# Mutating an antibody against a bS18 alanine N-acetyltransferase

An arginine on a loop of the target, [ribosomal protein bS18]-alanine N-acetyltransferase, meets both chains of the starting antibody Fv. The heavy chain hydrogen-bonds to its backbone, while the light chain offers it tyrosines and an aspartate. All structures and outcomes here are computed predictions that no experiment has checked.

Target: MSPADIDAVCVAEAALHPSPWTRGNFTDALLAGYDAYVMRQATGDLVAYGLVMQGVEEAELLNLSVLKKYQRQGFGALLCEHLIHRAKCRGALRMFLEVRAGNVAGRTLYQRLGFAEIGQRRGYYLNSDDQKEDAIVMAKTI

Starting design: VH: QVQLVQSGAEVKKPGASVKVSCKASGYFSKLTPVHWVRQAPGQGLEWIGEFRPKYGTANYNEKFKSKATMTVDTSTNTAYMELSSLRSEDTAVYYCASPDIYSRGNQLHYWGQGTLVTVSS VL: DIQMTQSPSSLSASVGDRVTITCSASSSVNYVYWYQQKPGKAPKLLIYDNNKLASGVPSRFSGSGSGTDYTFTISSLQPEDIATYYCQQDSSNPYTFGQGTKVEIK

Computed backbone of the complex, before any changes:
């Protein structure tokens, strides 16, 4: 992911998530040197994007998103496996992520990729002003 | 194995501002919220709010919403709390604290050493 | 705001005594946490989710309760347990603490 990708990523983020990352969040991630990756078709169409923060022996998958017209085609698994491999090459021994409790597709994907539920933060997500949603924390040894 | 290291003590005059820092050892997790708690001399603990680094959003105690501003500098992996329009009753030790990544609730497992802010004329 | 009222506000007991501290919420809460704070130090989590012992915390510490009434117990007071103890709720913003209970050795 480069600065040239941010416009397309922000449009996709706003369409995909109830609480989207801001342009500032994405630009800060690039400036901080996070592993930010985009997947595009040969035509240039944005397919998916993901971000990983690398700690000392741990990595955090901060965002993994597949554009709606490309969902359910294995691109999420492909991108996630790629990001796991890159984090492992950088010395991470575990990867953590956080997913909305109601995001069944995301949780199923991560379970298939070997992530296990290790915790849950009560009321972490503020969806609309009139409801809260728990976060499920998952981890994988890599 | 998270250590939270805070900035040193501050002495300020009424009306001034102060910015307290909180840095995690190794890296600053984006998946755990950072809480701020104060303790006036000889008094109990008072929750100020929590900051969620992944989204850059805060959940303030309404009492402190106009007093405190919580931020994170991603490039330095440091959380900050700025207190504005200081008054003598703002004299307290200010702690940062966080749950661990395995926590299900807002139990504060890790604590900084505290930063004394003294407001006097 | 949910207010957390601890009782007693202070107590003095002998080594080996059973110590009981109560925390009463002004309205029903789901989860209460207990912290120990020694003079000049940051608080330390002892009990989470009403009755669960934090890692590395001695088994003489315990918690119980539900709704509005919560209890923290030291089964056999030790000299190193001299501290102020706080309860906290996280069911409603702000995540209020009790006023504290100071525990001393006779």
């Amino acid at each position: 992911m480069s600065p040239a990708d941010i416009d397309a990523v922000c449009v996709a983020e706003a369409a995909l998530h109830p609480s989207p990352w801001t342009r500032g969040n994405f630009t800060d991630a690039l400036l901080a040197g996070y592993d930010a990756y985009v997947m595009r078709q040969a035509t240039g169409d944005l397919v998916a994007y993901g971000l990983v923060m690398q700690g000392v022996e741990e990595a955090e998958l901060l965002n993994l998103s597949v554009l709606k017209k490309y969902q359910r085609q294995g691109f999420g698994a492909l991108l996630c496996e790629h990001l796991i491999h890159r984090a492992k090459c950088r010395g991470a021994l575990r990867m953590f992520l956080e997913v909305r409790a109601g995001n069944v597709a995301g949780r199923t994907l991560y379970q298939r990729l070997g992530f296990a539920e290790i915790g849950q933060r009560r009321g972490y997500y503020l969806n609309s002003d009139d409801q809260k949603e728990d976060a499920i924390v998952m981890a994988k040894t890599i | 194995q998270v250590q939270l290291v805070q900035s040193g003590a501050e002495v300020k005059k009424p009306g001034a501002s102060v910015k307290v820092s909180c840095k995690a050892s190794g890296y600053f997790s984006k998946l755990t919220p950072v809480h701020w708690v104060r303790q006036a001399p000889g008094q109990g603990l008072e929750w100020i709010g929590e900051f969620r680094p992944k989204y850059g959003t805060a959940n303030y105690n309404e009492k402190f919403k106009s007093k405190a501003t919580m931020t994170v500098d991603t490039s330095t992996n440091t959380a900050y709390m700025e207190l504005s329009s200081l008054r003598s009753e703002d004299t307290a030790v200010y702690y940062c604290a966080s749950p661990d990544i395995y926590s299900r609730g807002n139990q504060l497992h890790y604590w900084g050493q505290g930063t004394l802010v003294t407001v006097s004329s | 705001d949910i207010q957390m009222t601890q009782s007693p506000s202070s107590l003095s007991a002998s080594v080996g005594d059973r110590v009981t501290i109560t925390c009463s919420a002004s309205s029903s809460v789901n989860y209460v946490y207990w912290y120990q704070q020694k003079p000049g130090k940051a608080p330390k989590l002892l009990i989470y989710d009403n009755n669960k012992l934090a890692s590395g915390v001695p088994s003489r510490f315990s918690g119980s309760g539900s709704g509005t009434d919560y209890t923290f117990t030291i089964s056999s007071l030790q000299p190193e347990d001299i501290a102020t103890y706080y309860c906290q709720q996280d069911s409603s913003n702000p995540y209020t603490f009790g006023q504290g209970t100071k525990v001393e050795i006779k």

Numbering runs sequentially along each chain rather than following an antibody scheme, which makes that arginine target R122.

## Step 1: heavy-chain K30L and G56S

The K30L and G56S changes seem to help predicted binding. In CDR-H1, leucine keeps the lysine's packing against target Y34, M53 and L62 and its backbone hydrogen bond to target E60. This greasy patch plausibly prefers an uncharged partner. In CDR-H2, serine hydrogen-bonds to target N25, where glycine had no lasting contact. Either mutation could be responsible, and both enter the running best.

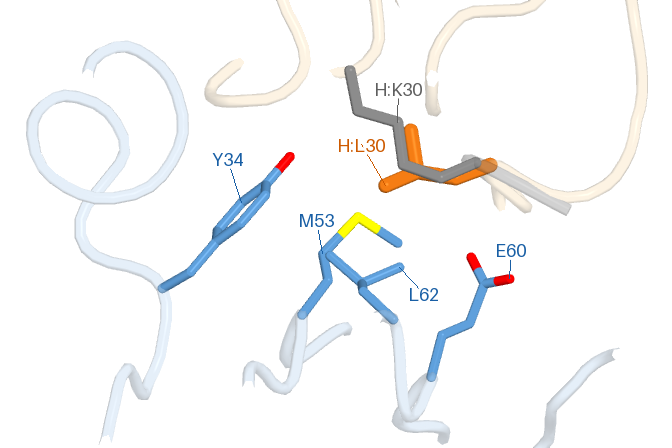
Heavy-chain K30L, with the old side chain gray, the new one orange, and target Y34, M53, E60 and L62 blue. Here and below, any dashes link polar atoms that lie close in one sampled model; the text counts only contacts that most of the models share.

## Step 2: heavy-chain Y27M and S103E

From what the model says, Y27M with S103E likely diminishes binding sharply. The CDR-H1 tyrosine rests against target E58 and E60, while the CDR-H3 serine only grazes target Q120 and R121. The variant cannot be placed reliably, so its contacts are unknown. Neither mutation is kept.

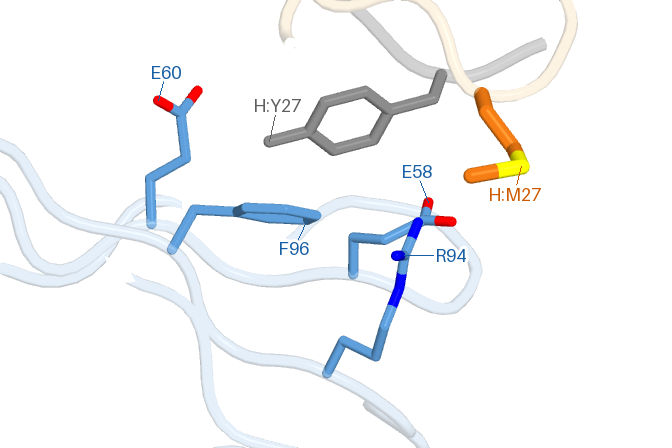
Heavy-chain Y27M, overlaid on the earlier pose, near target E58, E60 and F96.

## Step 3: heavy-chain Y27D and I101L

Y27D with I101L probably impairs predicted binding severely, and both are dropped. Aspartate would bring negative charge toward target E58 and E60. In CDR-H3, leucine reshapes a residue that packs against target F96 and bonds through its backbone to target R121. Repulsion and poor fit are plausible, but there is no dependable pose to check.

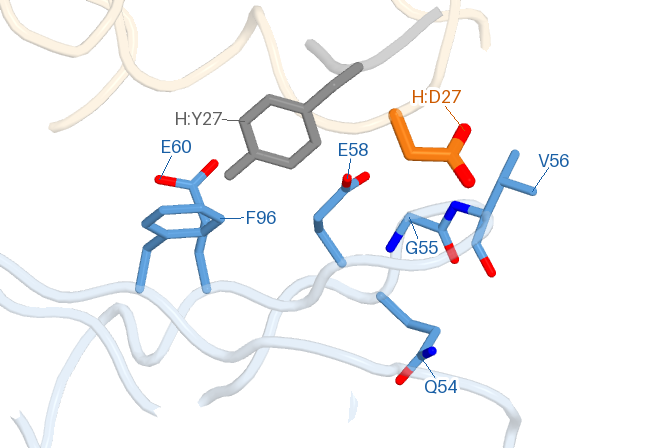
Heavy-chain Y27D, overlaid on the earlier pose, near target E58, E60 and F96.

## Step 4: heavy-chain L30I and R52L

With L30I and R52L on the binder, predicted affinity decreases relative to the running best, which stands. Isoleucine branches nearer the backbone and may fit target Y34, M53 and L62 less well. In CDR-H2, leucine cannot reproduce arginine's hydrogen bond to the backbone of target Y124. The pose is uncertain, so both explanations are inferences.

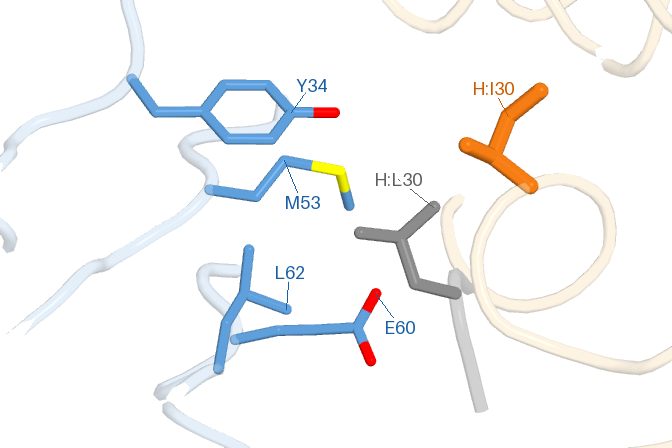
Heavy-chain L30I, overlaid on the earlier pose, near target Y34, M53 and L62.

## Step 5: heavy-chain L30P and light-chain D49N

Following L30P and D49N, the target is expected to be bound far worse than by the running best. Proline lacks the backbone NH that could bond to target E60, and asparagine removes the charge behind CDR-L2's salt bridge with target R122. Either could matter, but no trustworthy pose emerges. Both are discarded.

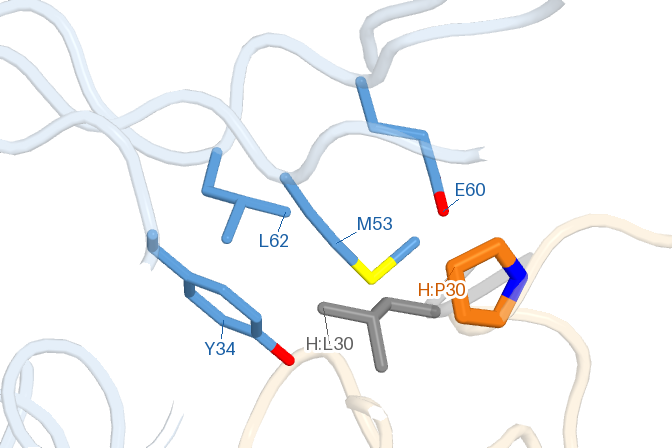
Heavy-chain L30P, overlaid on the earlier pose, near target Y34, M53, E60 and L62.

## Step 6: heavy-chain F28R and T32D

The F28R and T32D changes seem to hurt predicted binding and are not kept. Both CDR-H1 positions go from marginal contact to salt bridges, arginine with target E60 and aspartate with target R121. However, heavy-chain Y27 and S29 lose contacts with target E60, and heavy-chain L30 leaves target Y34. New charge pairs may not repay the disturbance to their neighbors.

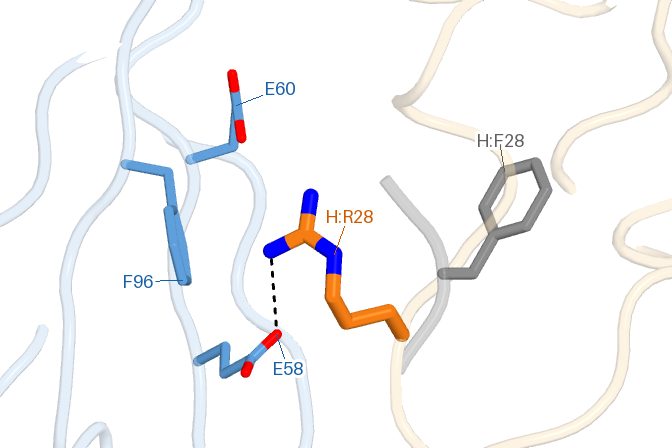
Heavy-chain F28R near target E58, E60 and F96.

## Step 7: heavy-chain R104Y

From what the model says, R104Y likely enhances binding. This CDR-H3 arginine packs against target Q120 and pairs backbones with target R122. Tyrosine lies along the target strand from E117 to Q120 and hydrogen-bonds to E117. Heavy-chain S103 and N106 also gain bonds to the backbones of target Q120 and R122, respectively. The broad ring with its polar tip seems to settle the loop onto the strand, and it is carried forward.

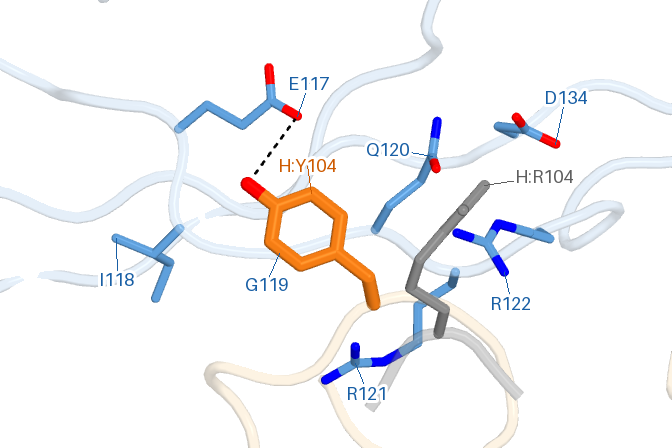
Heavy-chain R104Y beside target E117 through R122.

## Step 8: heavy-chain S103A and light-chain Y33R

S103A with Y33R probably impairs predicted binding greatly, so neither stays. Alanine loses the serine's backbone bonds to target Q120 and R121. In CDR-L1, arginine gives up the tyrosine's hydrogen bond to target R122 and finds no stable partner, perhaps because like charges repel.

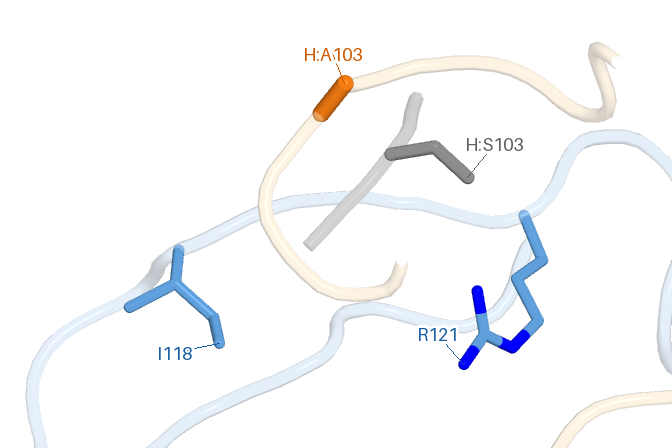
Heavy-chain S103A near target I118 and R121.

## Step 9: heavy-chain T32V and light-chain S91E

With T32V and S91E on the binder, predicted affinity increases relative to the running best, and both are adopted. Before and after, the heavy-chain residue only brushes target R121, and the light-chain residue, in CDR-L3, only brushes target K132. Glutamate could attract that lysine, but the contacts do not explain the gain.

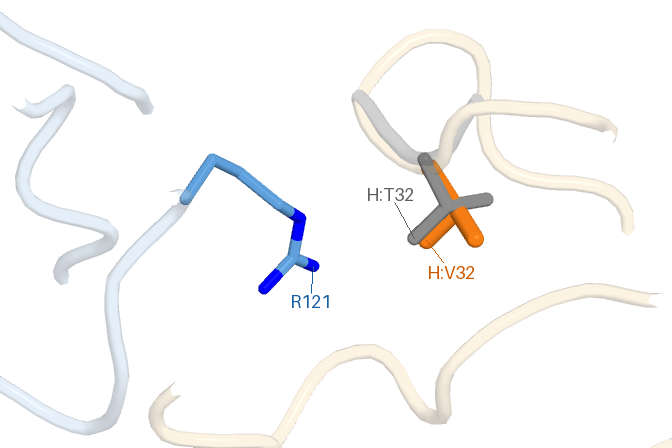
Heavy-chain T32V near target R121.

## Step 10: heavy-chain I101P and G105S

Following I101P and G105S, the target is predicted to be bound much worse than by the running best, which is retained. Both original residues bond through their backbones, isoleucine to target R121 and glycine to target Q120. Proline removes an NH, and serine permits fewer backbone shapes than glycine. Either might distort CDR-H3, though the model settles on no reliable pose.

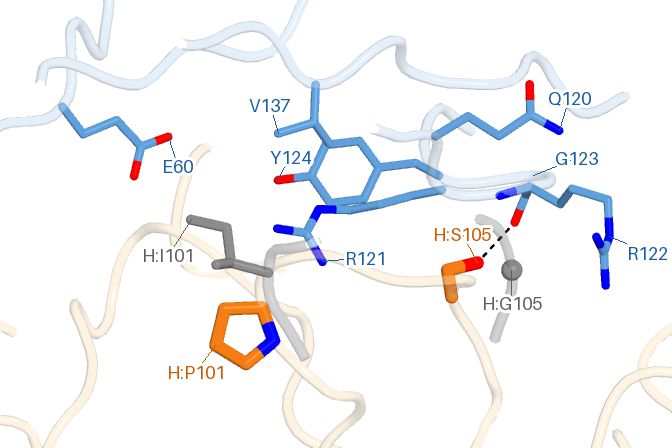
Heavy-chain I101P and G105S near target Q120, R121 and R122.

## Step 11: heavy-chain Y55F and Y104N

The Y55F and Y104N changes seem to hurt predicted binding badly, and both are dropped. In CDR-H2, phenylalanine still meets target Y124 and Y125 but loses the hydrogen bond to Y125 and the packing against target W21. Asparagine bonds to the backbone of target Q120 without covering the strand. Heavy-chain S103, G105 and N106 lose bonds to the target backbone, suggesting a loosened loop.

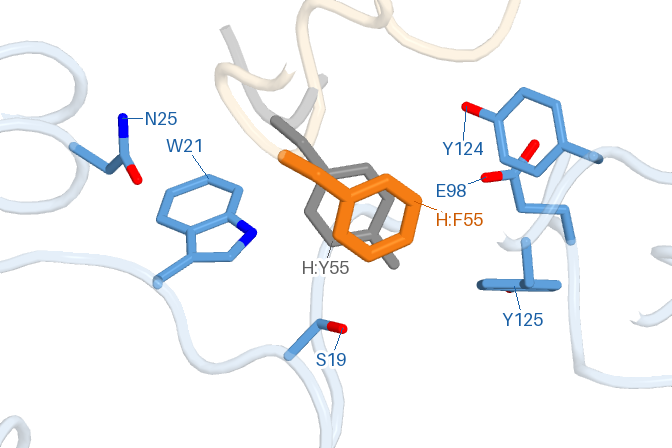
Heavy-chain Y55F near target W21, Y124 and Y125.

## Step 12: heavy-chain Y102H and Y104N

From what the model says, Y102H with Y104N likely diminishes binding. In CDR-H3, the smaller histidine keeps contact with target I118 but loses target F96. Asparagine again forfeits the strand packing and the bond to target E117, although it bonds to the backbones of target Q120 and R122. Reduced aromatic packing may be the cost. Neither is kept.

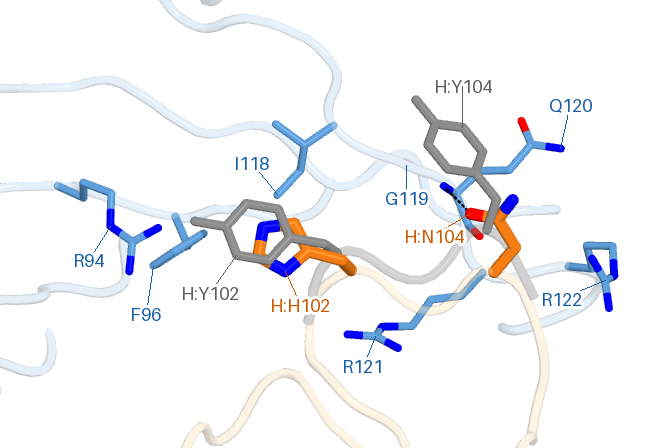
Heavy-chain Y102H and Y104N near target F96, I118 and Q120.

## Step 13: heavy-chain R52K and light-chain N93S

R52K with N93S probably improves predicted binding, and both join the running best. Lysine, also a long hydrogen-bond donor, preserves arginine's packing against target Y124 and its bond to that residue's backbone. In CDR-L3, serine sheds a faint contact with target K132. These contacts leave the improvement unexplained.

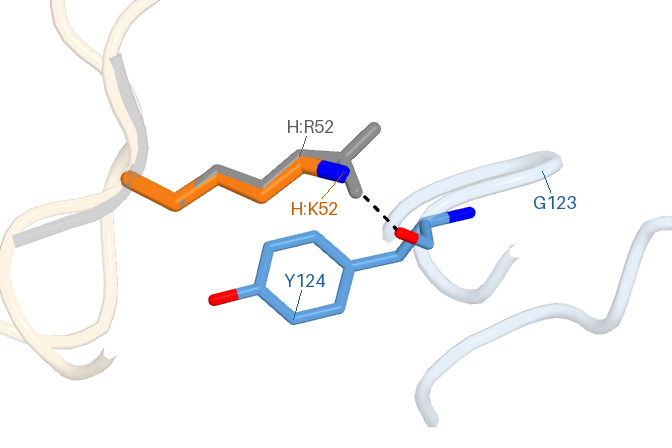
Heavy-chain R52K near target G123 and Y124.

## Step 14: heavy-chain Y27K and light-chain Y31Q

With Y27K and Y31Q on the binder, predicted affinity falls steeply relative to the running best, so both are discarded. Lysine abandons the tyrosine's contacts with target E58, E60 and F96 for target M53 and the backbone of target Q54. Opposite charge alone apparently does not hold it by the glutamates. The CDR-L1 glutamine still packs against target R122, though losing that ring could also contribute.

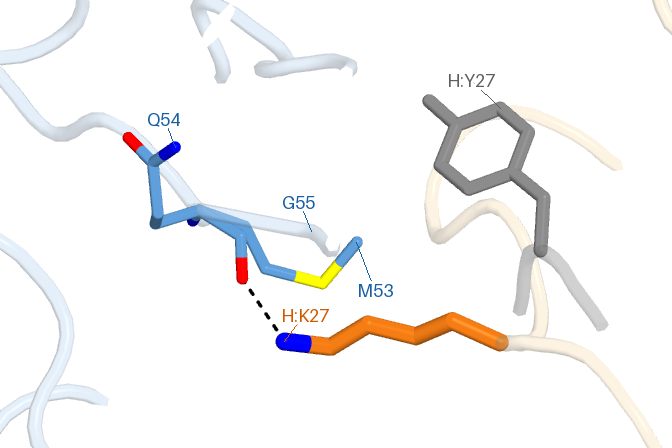
Heavy-chain Y27K, with the old binder overlaid on the new pose, near target M53, Q54 and G55.

## Step 15: heavy-chain Y55L and Y104E

Following Y55L and Y104E, the target is expected to be bound far worse than by the running best. Leucine keeps target Y124 and Y125 but loses target W21, as does neighboring heavy-chain K54. Glutamate forms a salt bridge with target R122 while leaving target E117 through G119. The lost packing may outweigh the new charge pair. Neither mutation stays.

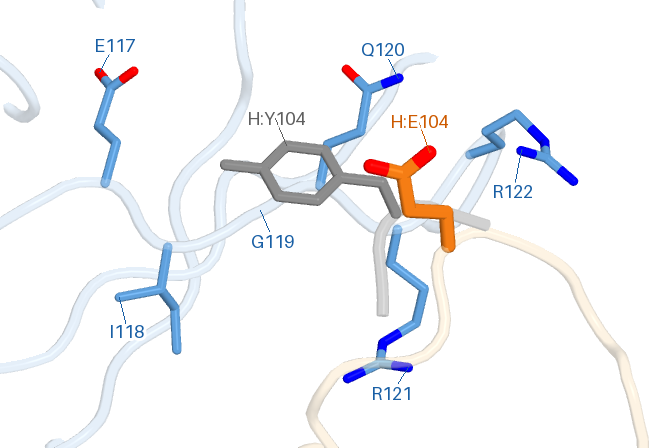
Heavy-chain Y104E beside target E117 through R122.

## Step 16: heavy-chain Y102F and N106R

The Y102F and N106R changes seem to hurt predicted binding greatly and are dropped. Phenylalanine preserves packing against target F96 and I118 but lacks the hydroxyl that bonds to target R94. Arginine keeps the asparagine's bond to the backbone of target R122 and also reaches target G123. Meanwhile, heavy-chain D100 and Y104 lose bonds to target R121 and E117, respectively. The missing hydroxyl, a shifted CDR-H3 or both could be responsible.

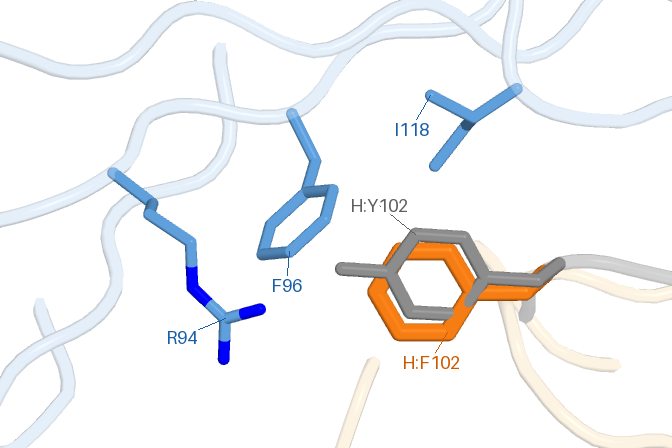
Heavy-chain Y102F near target R94, F96 and I118.

## Step 17: heavy-chain Y104P and light-chain E91D

From what the model says, Y104P with E91D likely diminishes binding. Proline packs against target I118, G119 and V137 but loses the tyrosine's bonds to target E117 and R122. Aspartate loses the backbone bond that the glutamate by now makes to target K132. Nonpolar contact may be insufficient compensation, and the running best is unchanged.

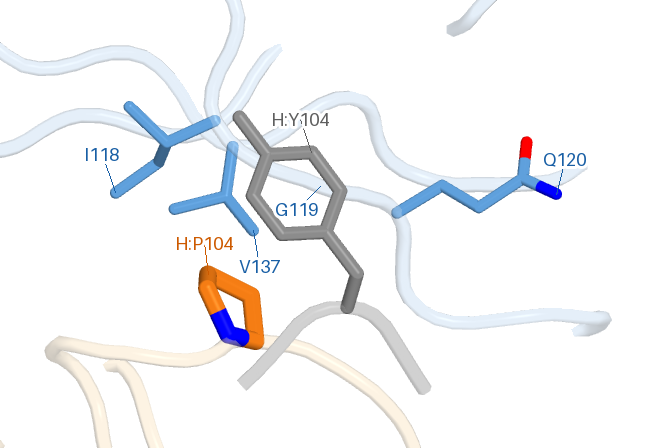
Heavy-chain Y104P, with the old binder overlaid on the new pose, near target I118, G119 and V137.

## The final design

The best design comes from step 13. It carries heavy-chain K30L, T32V, R52K, G56S and R104Y with light-chain S91E and N93S. It is predicted to bind far better than the start, through a confidently modelled interface.

Final design: VH: QVQLVQSGAEVKKPGASVKVSCKASGYFSLLVPVHWVRQAPGQGLEWIGEFKPKYSTANYNEKFKSKATMTVDTSTNTAYMELSSLRSEDTAVYYCASPDIYSYGNQLHYWGQGTLVTVSS VL: DIQMTQSPSSLSASVGDRVTITCSASSSVNYVYWYQQKPGKAPKLLIYDNNKLASGVPSRFSGSGSGTDYTFTISSLQPEDIATYYCQQDESSPYTFGQGTKVEIK

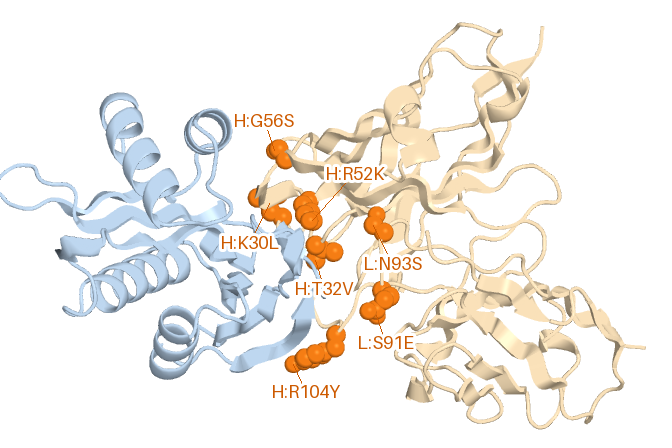
The final complex, with the target pale blue, the binder pale orange and side chains that differ from the start as orange spheres.

## What this target wants

The predictions favor a CDR-H3 lying along target E117 through R122, secured by backbone hydrogen bonds. Tyrosine at heavy-chain 104 has the clearest support, because R104Y is tested alone. The other preferences are inferred from paired mutations and contacts.

Favored designs keep tyrosines at heavy-chain 27, 55 and 102, facing target E60, W21 and R94, respectively. They place leucine at heavy-chain 30 against the greasy patch, hydrophobic heavy-chain L31 and I101 against target F96, and a long donor such as lysine at heavy-chain 52 beside target Y124. Around target R122, they retain light-chain Y31, Y33 and the acidic D49.

The predictions discourage prolines where the binder's backbone makes hydrogen bonds, replacements for the contacting tyrosines, and new salt bridges that come at the expense of existing packing.